Interviewer: What is the target, and where does the binder sit?

Designer: It is a DUF4362 domain-containing protein from Paenibacillus. An 83-residue minibinder pairs its third strand with a strand near the target's N terminus and covers a neighbouring hydrophobic patch. All structures and binding effects here come from computation, not measurement.

Interviewer: The target sequence is: MFLIGCSAHLDQTNSYAAIINYNNQQYLGGQSVDIKQYTNIQSVGEIVQRVDAEVYPSAHLMSNAVDKGTKVFETSDHNLLIKQLNGEYQLFCPDDSGVKG

The starting binder is: SEGVKIMFESVEIEREGEFANITIRVGYVVRDERGFPRENEIRLTVRMPYSPEVERKAEEILDYILRKIYEEGAKPDFRLTLQ

The two are predicted to dock like this:
């Protein structure tokens, strides 16, 4: 890749994905979203247990990334929202890679 | 590689006088040897002289990044040549 007359800085990170177990379905954490884009969200509970980052959450409202006591909201299109410390909301979507191989 | 899921991609271009600052971010998930989902992010910031073709150049860089992700999976080796 040629970048003539410029400067560039590349950062790469790798970590365990953030996961919430909701009704025995794994949900993967994504990027922050604007809550105002959602007109009908429903509180569905709080995280009841946080496990280590490398552990699959095995039970309802367990997470490897979201602290115990954090409120969980469900969107009308069946995603989850978590309010982050900075006031922004993080979207969690179903892990749809259930096809193995 | 099979099993890569792009979670987001963004290209932001900011003109700063005679320069353009391009920020490209790609977030993706690939599974490790245990099948556990690994979250990955690549963030590239590029500062170059502004030109009307800066959007095209940014898209070419994004395409390169995406291709490397699909080819190499969890830890692509990017080589950027500056002049």
């Amino acid at each position: 890749m040629f970048l003539i007359g410029c400067s560039a800085h590349l950062d790469q990170t790798n970590s365990y994905a953030a996961i919430i177990n909701y009704n025995n379905q794994q949900y993967l954490g994504g990027q922050s979203v604007d809550i105002k884009q959602y007109t009908n969200i429903q509180s569905v509970g709080e995280i009841v247990q946080r496990v280590d980052a490398e552990v699959y959450p095995s039970a309802h409202l367990m997470s490897n990334a979201v602290d115990k006591g954090t409120k969980v909201f469900e969107t009308s299109d069946h995603n989850l929202l978590i309010k982050q410390l900075n006031g922004e909301y993080q979207l969690f979507c179903p892990d749809d890679s259930g096809v193995k191989g | 590689s099979e099993g890569v899921k792009i979670m987001f991609e963004s290209v932001e271009i900011e003109r700063e006088g005679e320069f353009a600052n391009i920020t490209i971010r790609v977030g993706y998930v690939v599974r490790d040897e245990r099948g556990f989902p690994r979250e990955n992010e690549i963030r590239l910031t590029v500062r170059m002289p502004y030109s009307p073709e800066v959007e095209r150049k940014a898209e070419e860089i994004l395409d390169y990044i995406l291709r490397k992700i699909y080819e190499e999976g969890a830890k692509p080796d990017f080589r950027l040549t500056l002049q």

What does mutating binder phenylalanine 36 to valine do?

Designer: Predicted affinity is far lower. Phe36, on the third strand, rests against target Tyr16, Ile19, Glu54, Val55 and Tyr56. With valine, no reliable complex emerges, probably because it is too small to cover that patch.

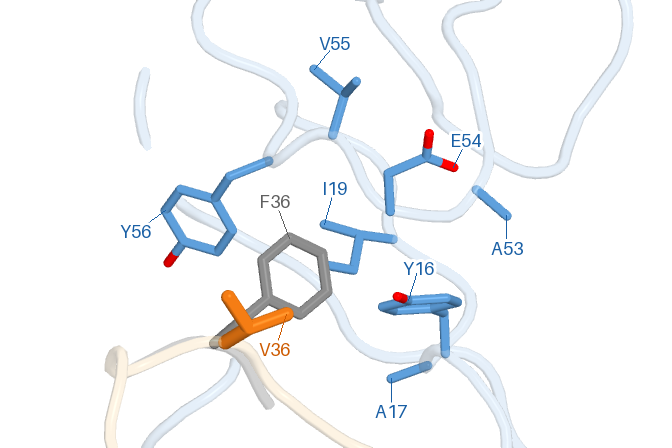
Phenylalanine 36 (gray) to valine (orange), with target residues including Tyr16, Ile19 and Tyr56 in blue. The close-ups each come from a single predicted structure, whose polar contacts are dashed; the text counts only contacts that most of the models share.

Interviewer: And arginine 47 to histidine?

Designer: The modelled interaction is about as strong, so the start remains the running best. Either residue makes a backbone hydrogen bond with target Ser7, which needs no particular side chain.

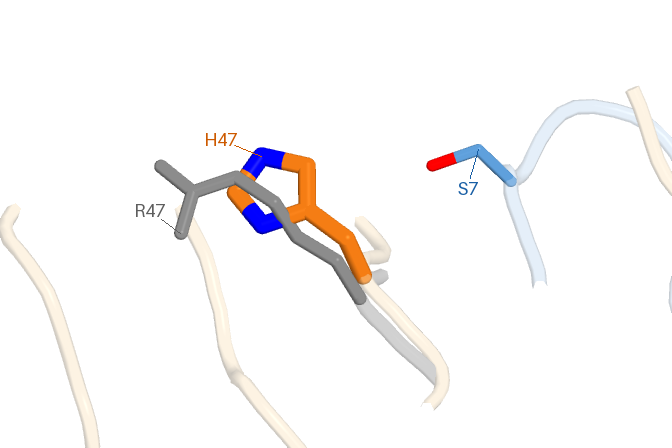
Arginine 47 to histidine, beside target Ser7.

Interviewer: What about glycine 35 to valine with arginine 38 to phenylalanine?

Designer: That variant underperforms badly in silico and cannot be placed with confidence. Binder Gly35 only grazes target Tyr56, while Arg38 hydrogen-bonds to target Asn14 and the Ser15 backbone and lies against Ser15 and Tyr16. Phenylalanine cannot supply those bonds, and valine may strain a backbone suited to glycine. Either mutation could be responsible.

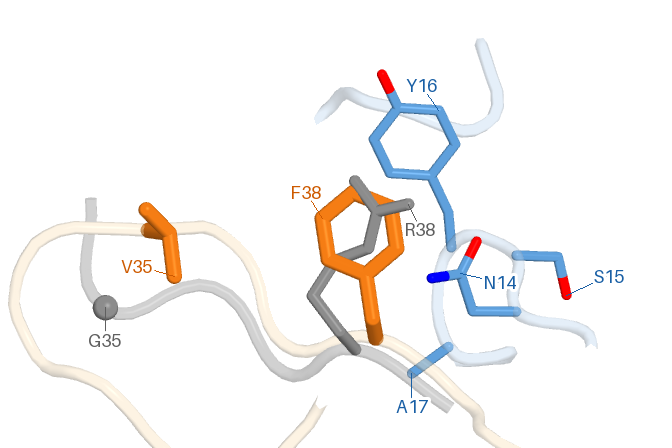
Arginine 38 to phenylalanine and glycine 35 to valine, with target Asn14 through Ala17.

Interviewer: How does glutamate 41 to arginine fare?

Designer: Predicted affinity is higher, making this the running best. The position keeps its backbone pairing with target Thr13, and binder Met7 gains packing against target Leu28. Positive charge may suit these surroundings, but the arginine shows no new contact to explain the gain.

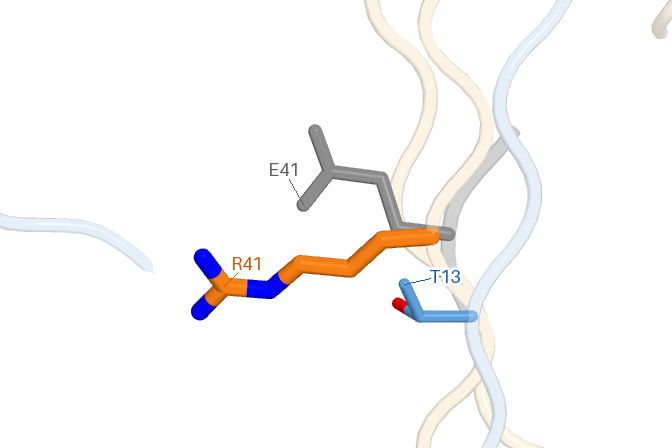
Glutamate 41 to arginine, beside target Thr13.

Interviewer: With Arg41 in place, what about leucine 82 to isoleucine?

Designer: It performs about equally in silico and is not kept. This loop residue trades packing against target Leu3, Cys6 and Ser7 for Ala8, suggesting that its exact seat matters little.

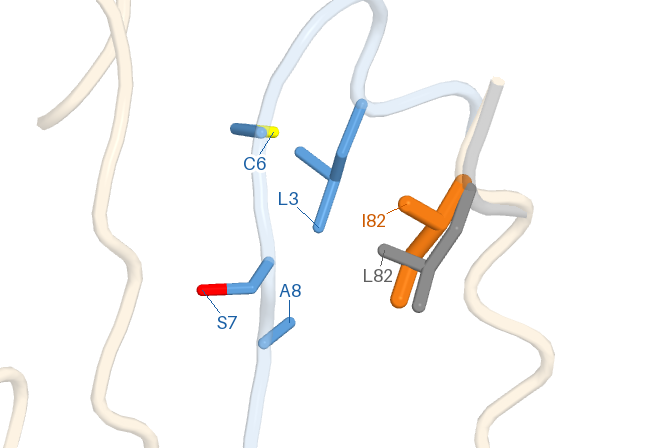
Leucine 82 to isoleucine, with target Leu3, Cys6, Ser7 and Ala8.

Interviewer: Isoleucine 61 to phenylalanine?

Designer: Predicted affinity holds level, and isoleucine stays. From the binder's helix, Ile61 touches target Met1 and Leu3, whereas phenylalanine finds no lasting partner. Other contacts with those two residues also go, while binder Asn40, Ile42 and Thr45 gain contacts along the target strand, perhaps compensating.

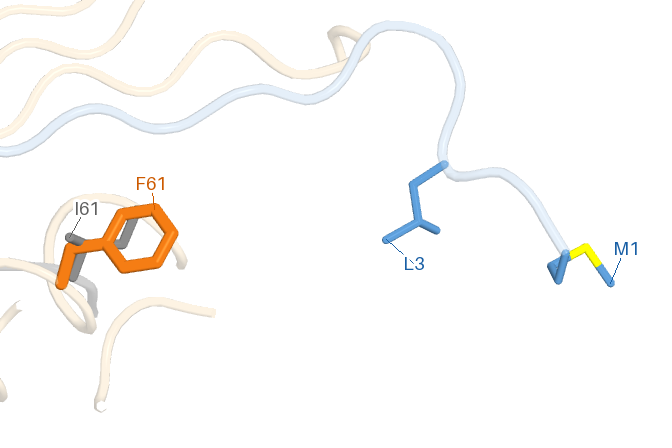
Isoleucine 61 to phenylalanine, with target Met1 and Leu3.

Interviewer: Phenylalanine 78 to histidine together with leucine 82 to methionine?

Designer: The pair roughly ties in silico, so neither carries forward. Position 78 exchanges packing against target Leu10 and Gln12 for a backbone hydrogen bond to Gln12, and Met82 merely brushes Leu10. Binder Ile42, Pro76 and Arg79 gain contacts as Lys5, Met7 and Ile61 lose some, which looks like an even trade.

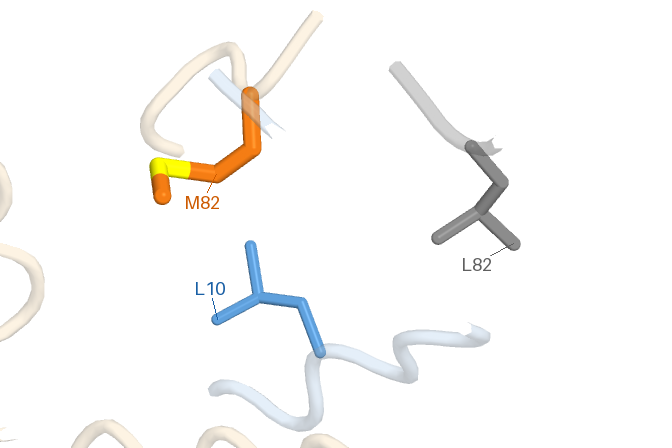
Leucine 82 to methionine near target Leu10, with the old binder overlaid on the new pose.

Interviewer: What happens with arginine 43 to lysine?

Designer: The modelled strength hardly moves, and arginine stays. Lysine keeps the backbone pairing with target Asp11 but loses the salt bridge to it, so that bridge seems to contribute little.

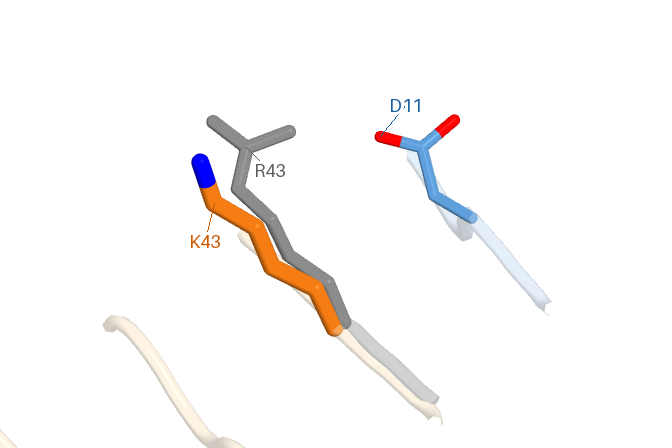
Arginine 43 to lysine, beside target Asp11.

Interviewer: And leucine 82 to serine?

Designer: Predicted affinity is similar, leaving leucine in place. Serine gives up target Leu3 and Ser7 but still touches Cys6 and hydrogen-bonds to its backbone. Hydrophobic bulk appears optional here.

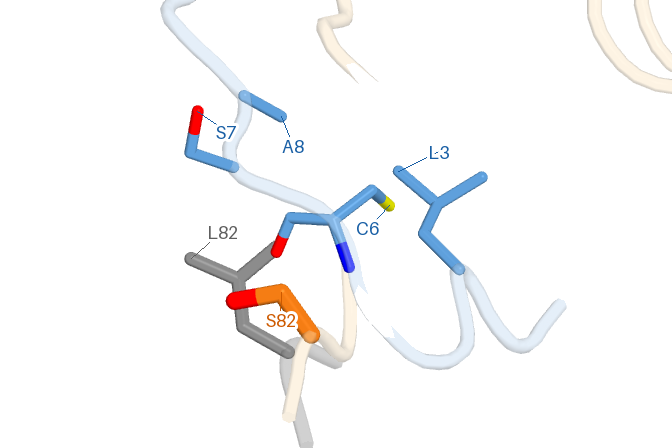
Leucine 82 to serine, with target Leu3, Cys6, Ser7 and Ala8.

Interviewer: Arginine 47 to valine?

Designer: It matches the running best in silico without replacing it. The backbone bond to target Ser7 survives. Binder Ile61, Tyr64 and Thr81 lose contacts with target Met1 or Leu3, apparently at little cost.

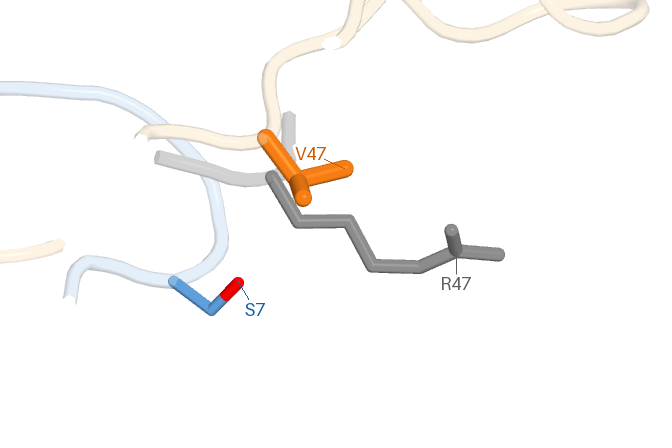
Arginine 47 to valine, beside target Ser7.

Interviewer: What about phenylalanine 36 to glutamate plus threonine 81 to valine?

Designer: The modelled interaction gets much weaker, with no dependable binding arrangement. Glutamate puts a charge where the ring meets the hydrophobic patch, close to the target's negative Glu54. Binder Thr81, in a loop, makes backbone bonds with target Met1 and Leu3 and touches Phe2. The earlier result for valine at 36 points to the lost ring, though the mutation at 81 may contribute.

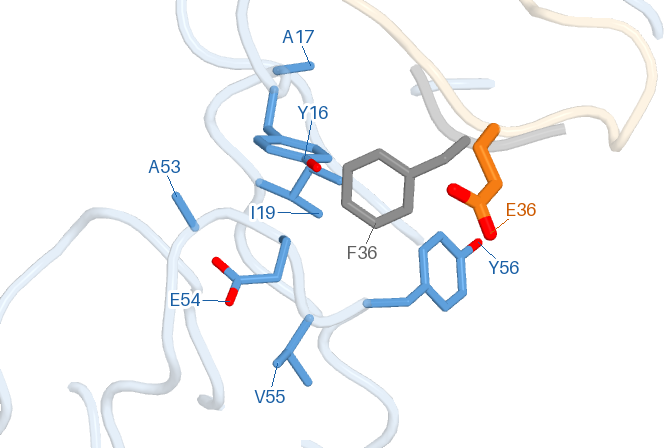
Phenylalanine 36 to glutamate, with target residues including Tyr16, Ile19, Glu54 and Tyr56.

Interviewer: Threonine 45 to histidine?

Designer: Predicted affinity is essentially unchanged, so threonine stays. Backbone pairing with target His9 persists, although binder Thr81 loses its bond to target Met1, and binder Leu82 its contact with target Leu3.

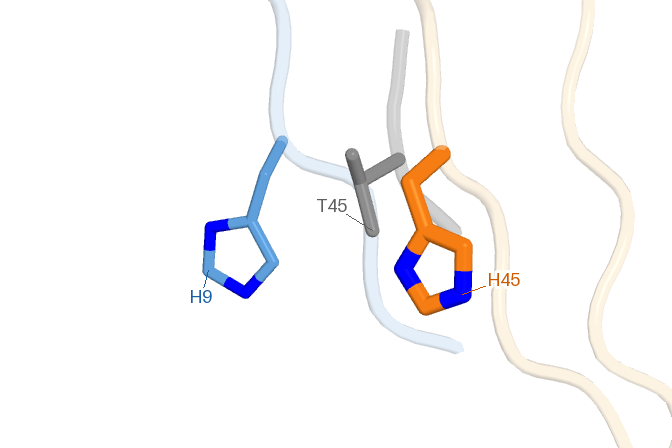
Threonine 45 to histidine, beside target His9.

Interviewer: How about glutamate 39 to tyrosine?

Designer: This variant outperforms in silico and becomes the running best. Tyrosine keeps the backbone bond to target Ser15 and the packing against Ala17, and also reaches Gly30. A ring plausibly suits these small residues better than a carboxylate does. Elsewhere, contacts are gained at target Gln12 and Asn14 and lost at Leu3, Leu10 and Leu28, so the cause may not be purely local.

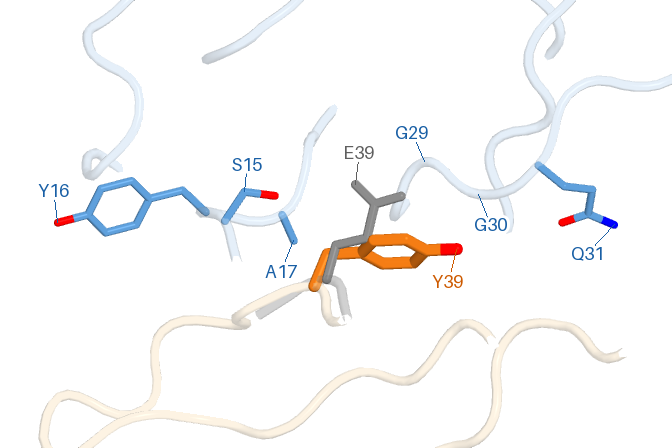
Glutamate 39 to tyrosine, with target residues including Ser15, Ala17 and Gly30.

Interviewer: From there, serine 10 to glutamate with tyrosine 39 to leucine?

Designer: The modelled interaction gets stronger, and both join the running best. On the binder's first strand, Glu10 lightly touches target Gln31 and Ser32, where serine has no stable contact. Leu39 retains target Ser15 and Ala17 but leaves Gly30, which binder Phe8 now covers. Position 39 evidently needs no ring, but neither mutation can be credited alone.

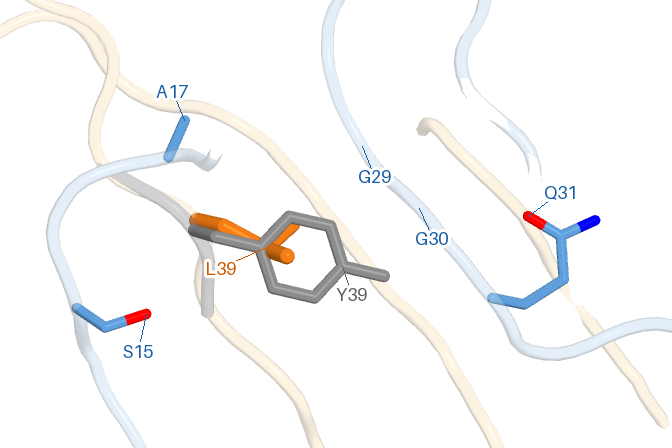
Tyrosine 39 to leucine, with target residues including Ser15, Ala17 and Gly30.

Interviewer: Tyrosine 64 to methionine?

Designer: Predicted affinity is lower, so tyrosine stays. This helix residue only skims target Phe2, and methionine makes no persistent contact. Binder Phe78 and Arg79 also lose their hold on target Gln12, suggesting that the tyrosine helps position their loop.

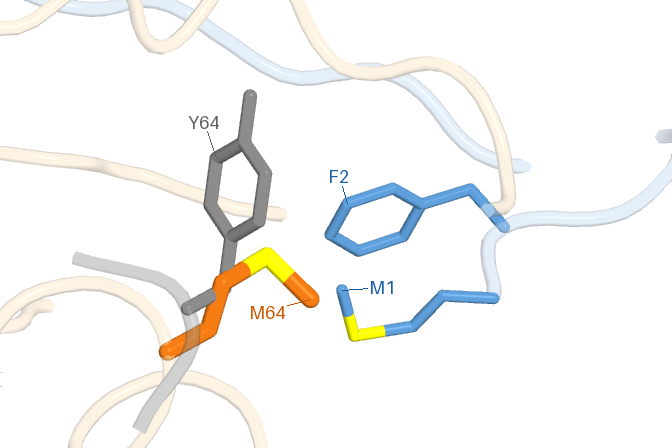
Tyrosine 64 to methionine, with target Met1 and Phe2.

Interviewer: Glutamate 33 to lysine?

Designer: The charge reversal is about neutral in silico and is not kept. Neither side chain steadily engages the target from this loop.

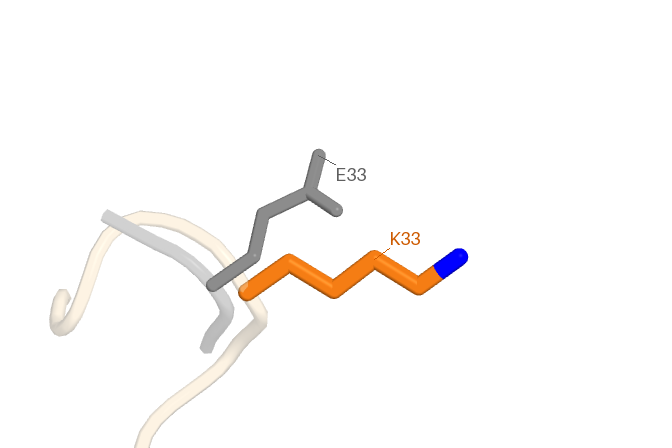
Glutamate 33 to lysine, with no target residue near enough to draw.

Interviewer: And arginine 47 to leucine?

Designer: Predicted affinity stays much the same, and arginine remains. Like histidine and valine, leucine preserves the backbone bond to target Ser7.

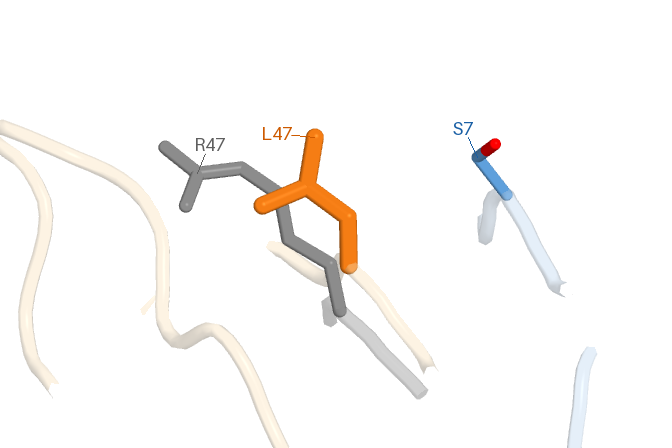
Arginine 47 to leucine, beside target Ser7.

Interviewer: Which design is best overall?

Designer: The one carrying serine 10 to glutamate, glutamate 39 to leucine and glutamate 41 to arginine. It far outperforms the start in silico, with a confidently predicted interface.

Its sequence is: SEGVKIMFEEVEIEREGEFANITIRVGYVVRDERGFPRLNRIRLTVRMPYSPEVERKAEEILDYILRKIYEEGAKPDFRLTLQ

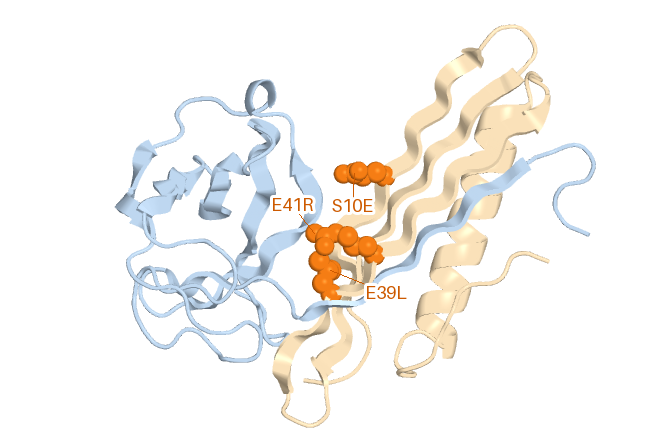
The final complex, with the target pale blue, the binder pale orange and side chains that differ from the start as orange spheres.

Interviewer: So what does this target want from a binder?

Designer: The predictions favor a strand whose alternating residues, 37 through 47, pair by backbone with target Ala17 through Ser7. At one end, binder Phe36 and Pro37 cover the patch around target Ile19 and Tyr56, and a large aromatic at 36 is the clearest preference. They also favor leucine or tyrosine over glutamate at binder position 39, arginine over glutamate at 41, and tyrosine over methionine at 64. Glu10 is supported only alongside Leu39. Binder positions 33, 43, 45, 47, 61 and 82 tolerate the replacements tried.

By the same predictions, avoid a small or acidic residue at 36, and avoid replacing Gly35 and the hydrogen-bonding Arg38 together with hydrophobic residues.